Student: The target is a bacterial PaaI family thioesterase: MPRMTIADIEALMDRHFPDWRNFSTLEGLTDRELTLRMPFKTQLLRTGGTISGPAMMALADTAAYFMTLALAGPVPGAATANLDIHFLARPRPGDIIATARMLRLGRRLAVSTVELRSDGSEDVVAHATVTYALPSRDAAH

The starting nanobody, with each chain numbered sequentially, is: QLQLVESGGGLVQAGGSMRLSCAASRNIGYYPMGWHRQAPGKQRELVAKIFRLFTYYADSVKGRFTISRDNTKNTVYLQMNSLKVEDTAVYYCAAEDLTDDEEYWGQGTQVTVSS

Modelled complex:
Amino acid sequence: MPRMTIADIEALMDRHFPDWRNFSTLEGLTDRELTLRMPFKTQLLRTGGTISGPAMMALADTAAYFMTLALAGPVPGAATANLDIHFLARPRPGDIIATARMLRLGRRLAVSTVELRSDGSEDVVAHATVTYALPSRDAAH
Amino acid sequence: QLQLVESGGGLVQAGGSMRLSCAASRNIGYYPMGWHRQAPGKQRELVAKIFRLFTYYADSVKGRFTISRDNTKNTVYLQMNSLKVEDTAVYYCAAEDLTDDEEYWGQGTQVTVSS
Repeated sequence: MPRMTIADIEALMDRHFPDWRNFSTLEGLTDRELTLRMPFKTQLLRTGGTISGPAMMALADTAAYFMTLALAGPVPGAATANLDIHFLARPRPGDIIATARMLRLGRRLAVSTVELRSDGSEDVVAHATVTYALPSRDAAH
Repeated sequence: QLQLVESGGGLVQAGGSMRLSCAASRNIGYYPMGWHRQAPGKQRELVAKIFRLFTYYADSVKGRFTISRDNTKNTVYLQMNSLKVEDTAVYYCAAEDLTDDEEYWGQGTQVTVSS
């Protein structure tokens, strides 16, 4: 069972960074998987008319962070240690759906995968592995 | 127990630039960090905030101020360009503890913009 529900995550983000809702909608959460939608906006396009790499990286990082909050709770301010992303296709304008899964949640480290797809397509347009450093219990004091 | 110390303030002419620094006693990568300011006779206001890939800027400073962080130095910066007399204030560094909603504040550094 997740330690935080969708509502819990939304409340945390609304309190600290309410603009998160302009960027994304948290649509699903199970014990193993989190679904985050990035609504299309023209500002997300690169020259050439496809969704930009930086936008997809931001979505992947956000989905992995929310997945980490869901399983670990609000205690860890997770610091990104690494984000590896492979851009597999160039998505045309439209919403992008990120699906995050936790690979490893340890004391000091959280590792997630995130698959990005255009809304309505099963084809993966990007795949990321995101690694977070988590605070130790001593660092929280 | 997180302690924050601001530096870099002082006197600057309108149109000039200045960079504020905030040194933290512990790893800042785990905290939302921000800069606030308080002009004489006014309430303290949020100027800029950074957490992960999220940044926030007050409309009055957007495009002129940039917040950044260097986690290896446990330091947050506020780069202030195109300074105006209205930017005159004491600038405070702040951190938010998501665990218990506590806030940690520095002592402030004075920024004075002269015409």

All structures and binding outcomes here are computed predictions, not measurements.

How is the nanobody expected to fare with K49→R and E96→K together?

Tutor: Binding is likely impaired relative to the start, which remains the baseline. The binder's K49 hydrogen-bonds to the backbone of target H16 and rests against F17, while its E96 also hydrogen-bonds to H16. The variant has no reliable pose, and neither replacement can be blamed alone.

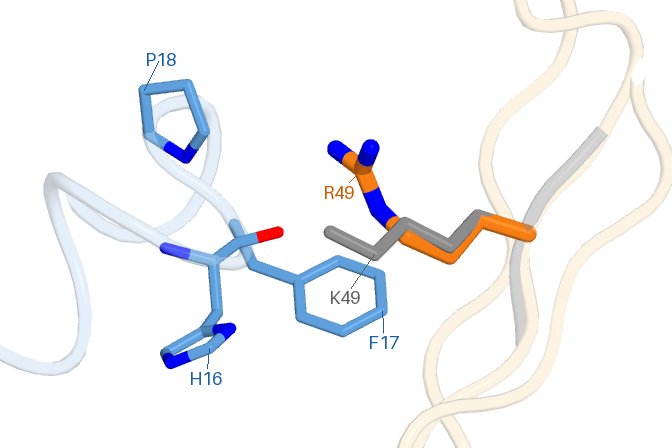
K49→R is overlaid on the earlier pose, with the old side chain gray, the new one orange, and target H16, F17 and P18 blue. Throughout, dashed lines are the polar contacts of just the one model drawn; the discussion ignores those that don't recur across predictions.

Student: Does P32→V weaken binding?

Tutor: No, it is predicted to strengthen it. In CDR1, proline only grazes target F17, whereas valine packs against it, probably covering the ring's nonpolar surface better. V32 joins the baseline.

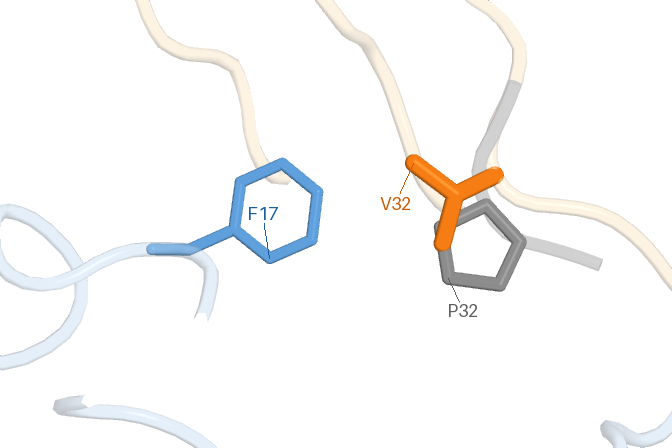
P32→V is shown beside target F17.

Student: Would an L53→I variant lose its grip?

Tutor: No, its modelled grip tightens, so I53 is kept. This CDR2 residue retains its contact with target A58 and adds F23. Branching nearer the backbone may suit that hydrophobic patch better.

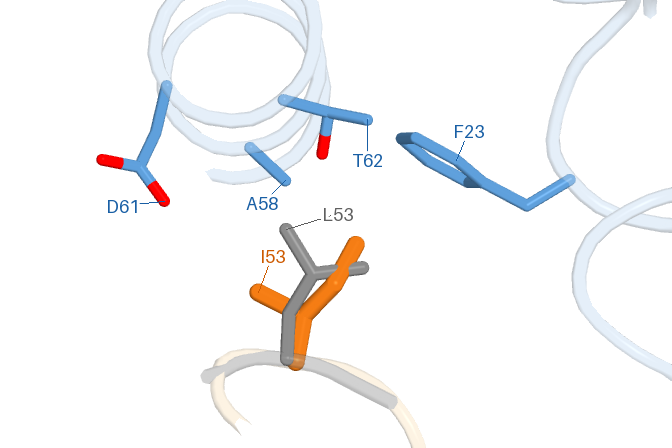
L53→I is shown with target F23, A58, D61 and T62.

Student: What is expected of Y30→V?

Tutor: Binding is likely impaired, so Y30 stays. The CDR1 tyrosine touches target A79 and P135; valine touches G77, A78 and A79, apparently lacking the reach for P135. Binder T99 also loses target V75, and binder D101 its salt bridge to R15.

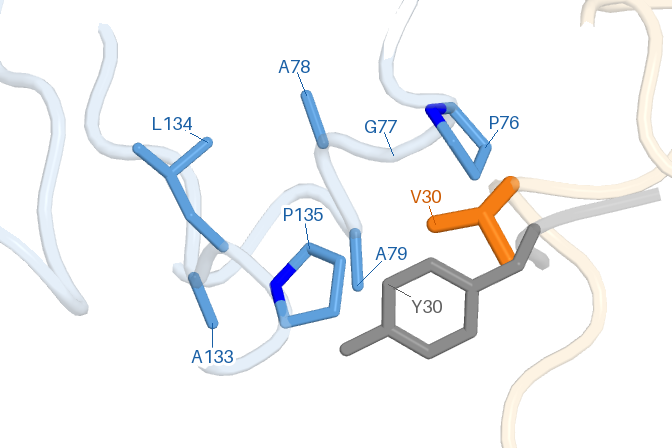
Y30→V is shown near target G77, A78, A79 and P135.

Student: Does Y30→D weaken binding?

Tutor: No, predicted binding looks unaffected, and the baseline stands. Aspartate trades the ring's contacts for packing and a backbone-to-backbone hydrogen bond with target A78. That may offset the losses, which include binder R52's hydrogen bonds to target A78 and T80.

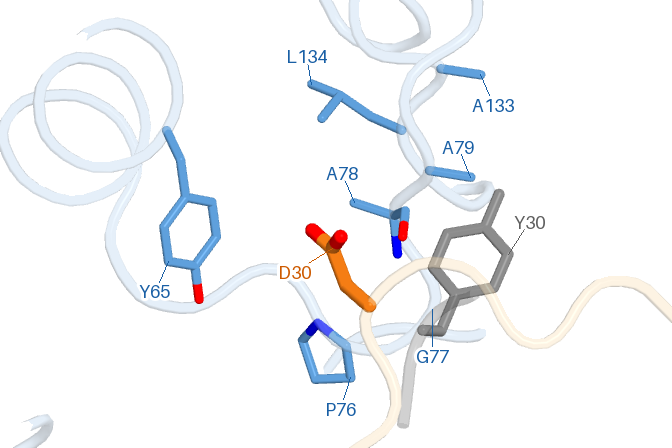
Y30→D is shown near target G77, A78 and A79.

Student: Would T99→D loosen the grip?

Tutor: Yes, the computed grip loosens, so T99 stays. This CDR3 threonine lies against target P74 and V75, while aspartate lies against V75 and P76. A charge may be poorly accommodated along such a nonpolar loop.

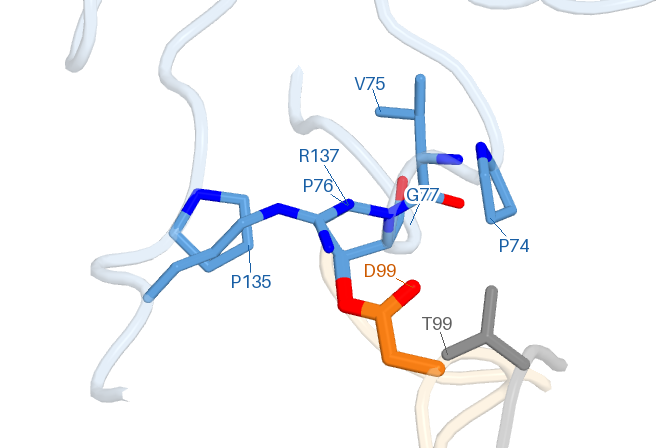
T99→D is shown with target P74, V75 and P76.

Student: How should F54→T compare with the baseline?

Tutor: Binding is predicted to be severely impaired. F54, in CDR2, nestles against target M13, F17 and W20, and with threonine no dependable pose emerges. A small polar side chain probably cannot fill that hydrophobic cluster. F54 is retained.

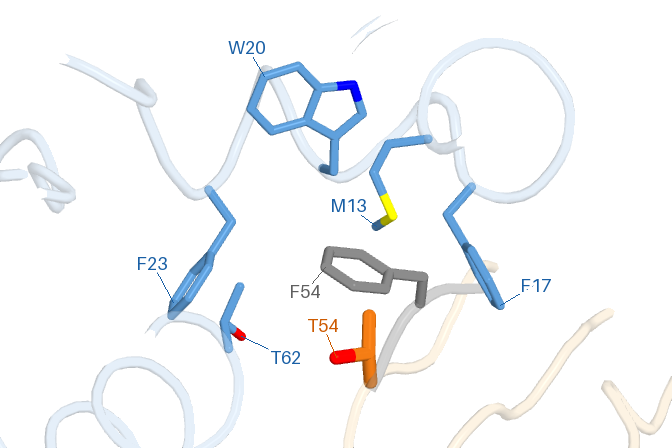
F54→T is shown among target M13, F17 and W20.

Student: Does R52→W weaken binding?

Tutor: Yes, greatly, in the prediction. R52, also in CDR2, forms a salt bridge with target D61, leans on Y65 and Y132, and hydrogen-bonds to T80, Y132 and the A78 backbone. The variant cannot be placed with confidence, plausibly because a rigid, neutral ring cannot reproduce that network. R52 stays.

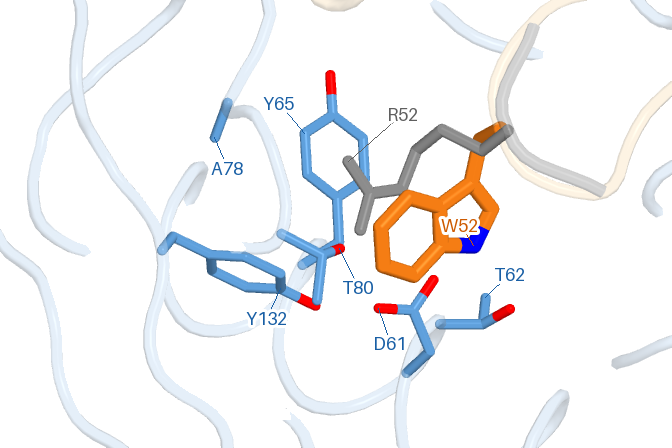
R52→W is overlaid on the earlier pose, with target D61, Y65, A78, T80 and Y132.

Student: Would V32→Y cost any grip?

Tutor: No, the expected grip is about the same, and V32 remains. Tyrosine keeps target F17 and adds packing and a hydrogen bond with H16. However, binder T99 and D101 lose their respective contacts with target V75 and R15, perhaps cancelling the gain.

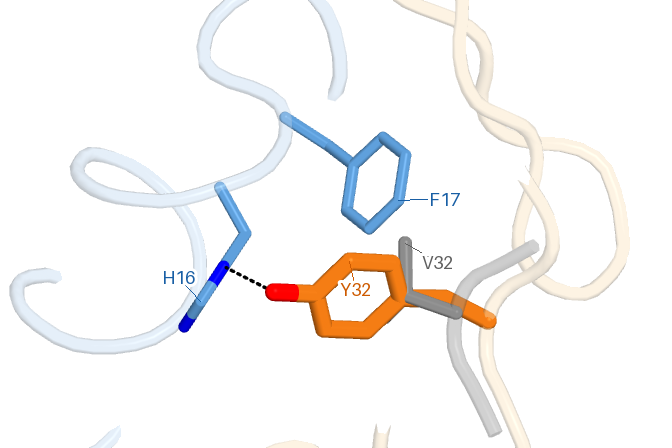
V32→Y is shown beside target H16 and F17.

Student: What is the outlook for K49→H with L98→S?

Tutor: Predicted binding is much worse, and neither is kept. Histidine preserves lysine's contacts with target H16 and F17, though it is usually uncharged. In CDR3, leucine's packing against target H16 gives way to serine's glancing contacts, and binder D101 loses its salt bridge. Lost charge or lost bulk could be responsible; this variant cannot separate them.

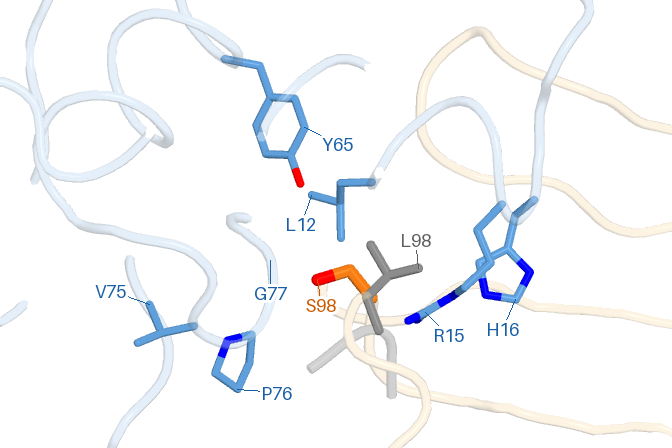
L98→S is shown with target L12, R15, H16, Y65 and V75.

Student: Does K49→F weaken binding?

Tutor: Yes, modelled binding falls sharply, so K49 stays. Lysine packs against target H16 and F17 and donates a hydrogen bond to the H16 backbone. Phenylalanine yields no trustworthy pose, perhaps because its ring is too broad and cannot donate that bond.

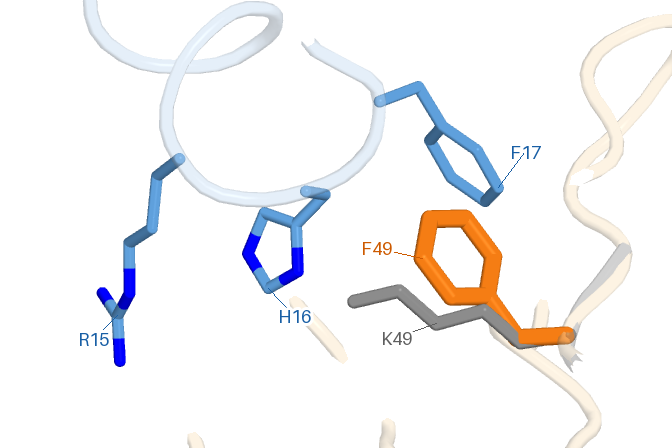
K49→F is overlaid on the earlier pose, with target R15, H16 and F17.

Student: Would a variant with Y30→S and D100→G lose its grip?

Tutor: No, its predicted grip is similar, leaving the baseline unchanged. Serine loses target P135 but sits along G77 to A79 and hydrogen-bonds to the G77 backbone, possibly compensating as aspartate seems to. Binder position 100, in CDR3, makes no stable contact either way.

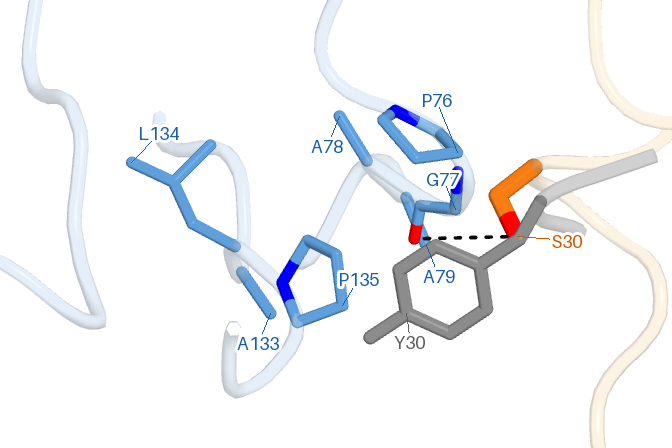
Y30→S is shown near target G77, A78, A79 and P135.

Student: What is expected from G29→E with D97→L?

Tutor: Binding is likely improved, and both enter the baseline. In CDR1, glycine merely brushes target A78 and A79, whereas glutamate packs against A79 and hydrogen-bonds to both the backbone and side chain of T80. In CDR3, aspartate skims target P76, and leucine has no steady partner. Nearby, binder L98 gains target Y65 and binder T99 hydrogen-bonds to the V75 backbone, although the salt bridge to target R15 is lost. Glutamate's bonds are a tempting explanation, but either replacement could contribute.

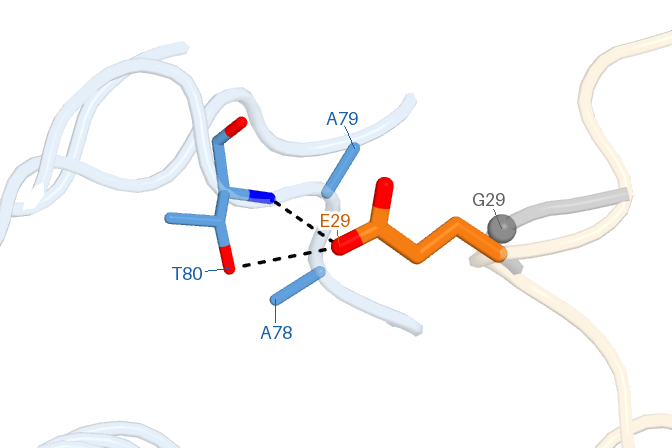
G29→E is shown with target A78, A79 and T80.

Student: Does Y31→F weaken binding?

Tutor: No, computed binding looks unaffected. Neither ring at this CDR1 position touches the target consistently, so the hydroxyl probably matters little. The baseline keeps Y31.

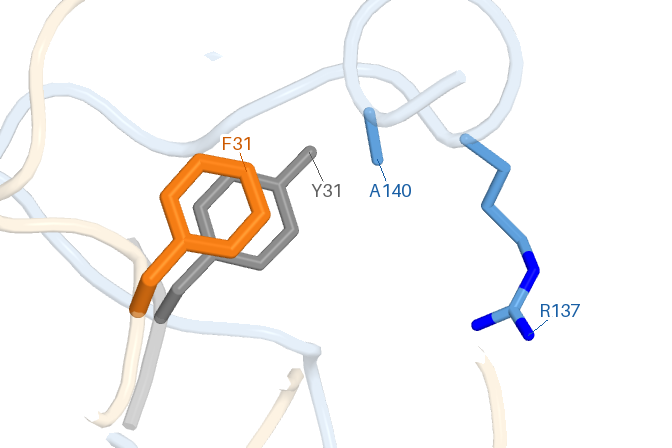
Y31→F is shown with target R137 and A140.

Student: Would R52→S loosen the grip?

Tutor: Yes, the predicted grip is far looser, so R52 stays. Serine offers a hydrogen bond to target T62 in place of arginine's whole network. Binder E29 also loses its bond to the T80 backbone and ends up near target D61, where like charges may repel. Together with the tryptophan variant, this suggests a need for a long, positive side chain.

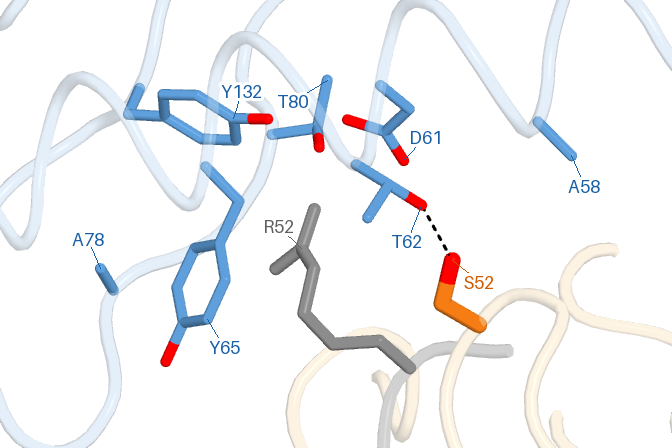
R52→S is shown among target D61, T62, Y65, T80 and Y132.

Student: How should E96→D compare?

Tutor: Binding is likely comparable, and E96 remains. In this baseline the CDR3 glutamate hardly reaches target H16, so there seems little to lose when the shorter aspartate makes no lasting contact.

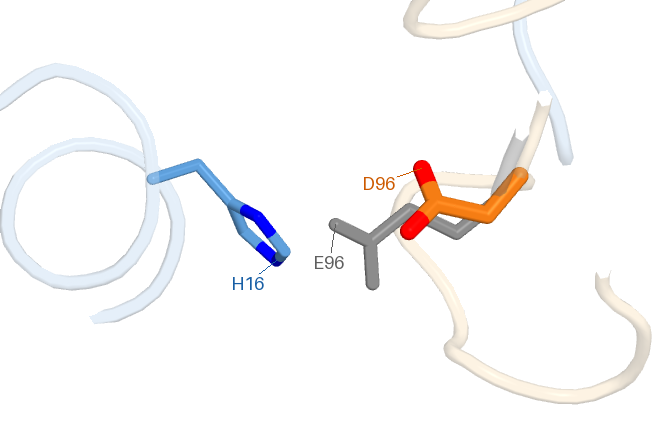
E96→D is shown with target H16.

Student: Does Y30→H weaken binding?

Tutor: Yes, it is predicted to, so Y30 stays. Tyrosine now spans target G77 to A79, L134 and P135, while histidine keeps only G77 and A78. Binder R52 also loses target Y132, though binder F54 gains packing. Like valine, histidine gives up reach without adding a backbone hydrogen bond, which may explain the decline.

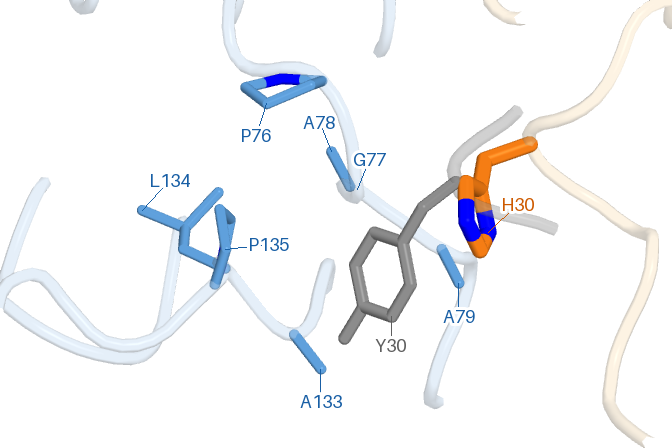
Y30→H is shown near target G77, A78, A79, L134 and P135.

Student: Would an F51→L variant lose its grip?

Tutor: No, its modelled grip tightens, and L51 is kept. Both side chains at this CDR2 position touch target F17 and Y65, but the pose shifts. Binder N27 gains target A79, and binder Y30 exchanges G77, A79 and P135 for Y65 and V75. Leucine's own contacts do not explain the gain; its smaller size may let the nanobody settle differently.

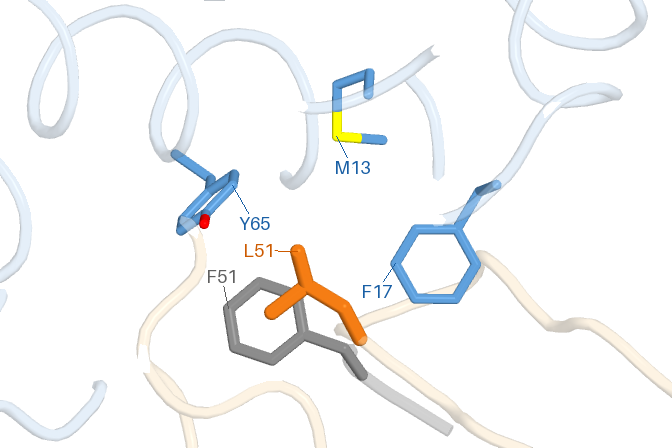
F51→L is shown with target M13, F17 and Y65.

Student: Which design ranks highest overall?

Tutor: The one carrying G29→E, P32→V, F51→L, L53→I and D97→L, predicted to bind far better than the start: QLQLVESGGGLVQAGGSMRLSCAASRNIEYYVMGWHRQAPGKQRELVAKILRIFTYYADSVKGRFTISRDNTKNTVYLQMNSLKVEDTAVYYCAAELLTDDEEYWGQGTQVTVSS

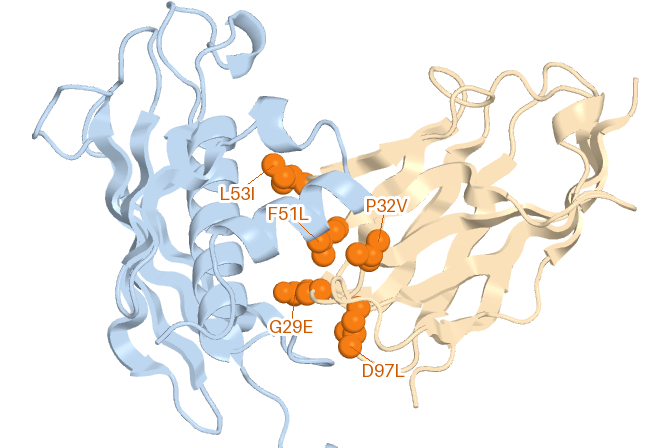
The final complex has the target pale blue, the binder pale orange, and side chains differing from the start as orange spheres.

Student: What does this target want from a binder?

Tutor: The predictions favor a hydrophobic core, with binder F54 against target M13, F17 and W20, supported by aliphatic side chains: V32 on target F17, L51 on F17 and Y65, and I53 on F23 and A58. Around it, they favor long, positive binder residues, R52 pairing with target D61 and K49 bonding to H16. Binder E29 at target T80 and binder L98 at H16 also look useful, though their evidence comes from paired replacements. Binder position 30 suits tyrosine, or a small polar residue that bonds to the target backbone.

They disfavor shrinking the binder's F54 to threonine, swapping R52 for serine or tryptophan, and placing phenylalanine at 49, valine or histidine at 30, or aspartate at 99 beside the target's nonpolar loop.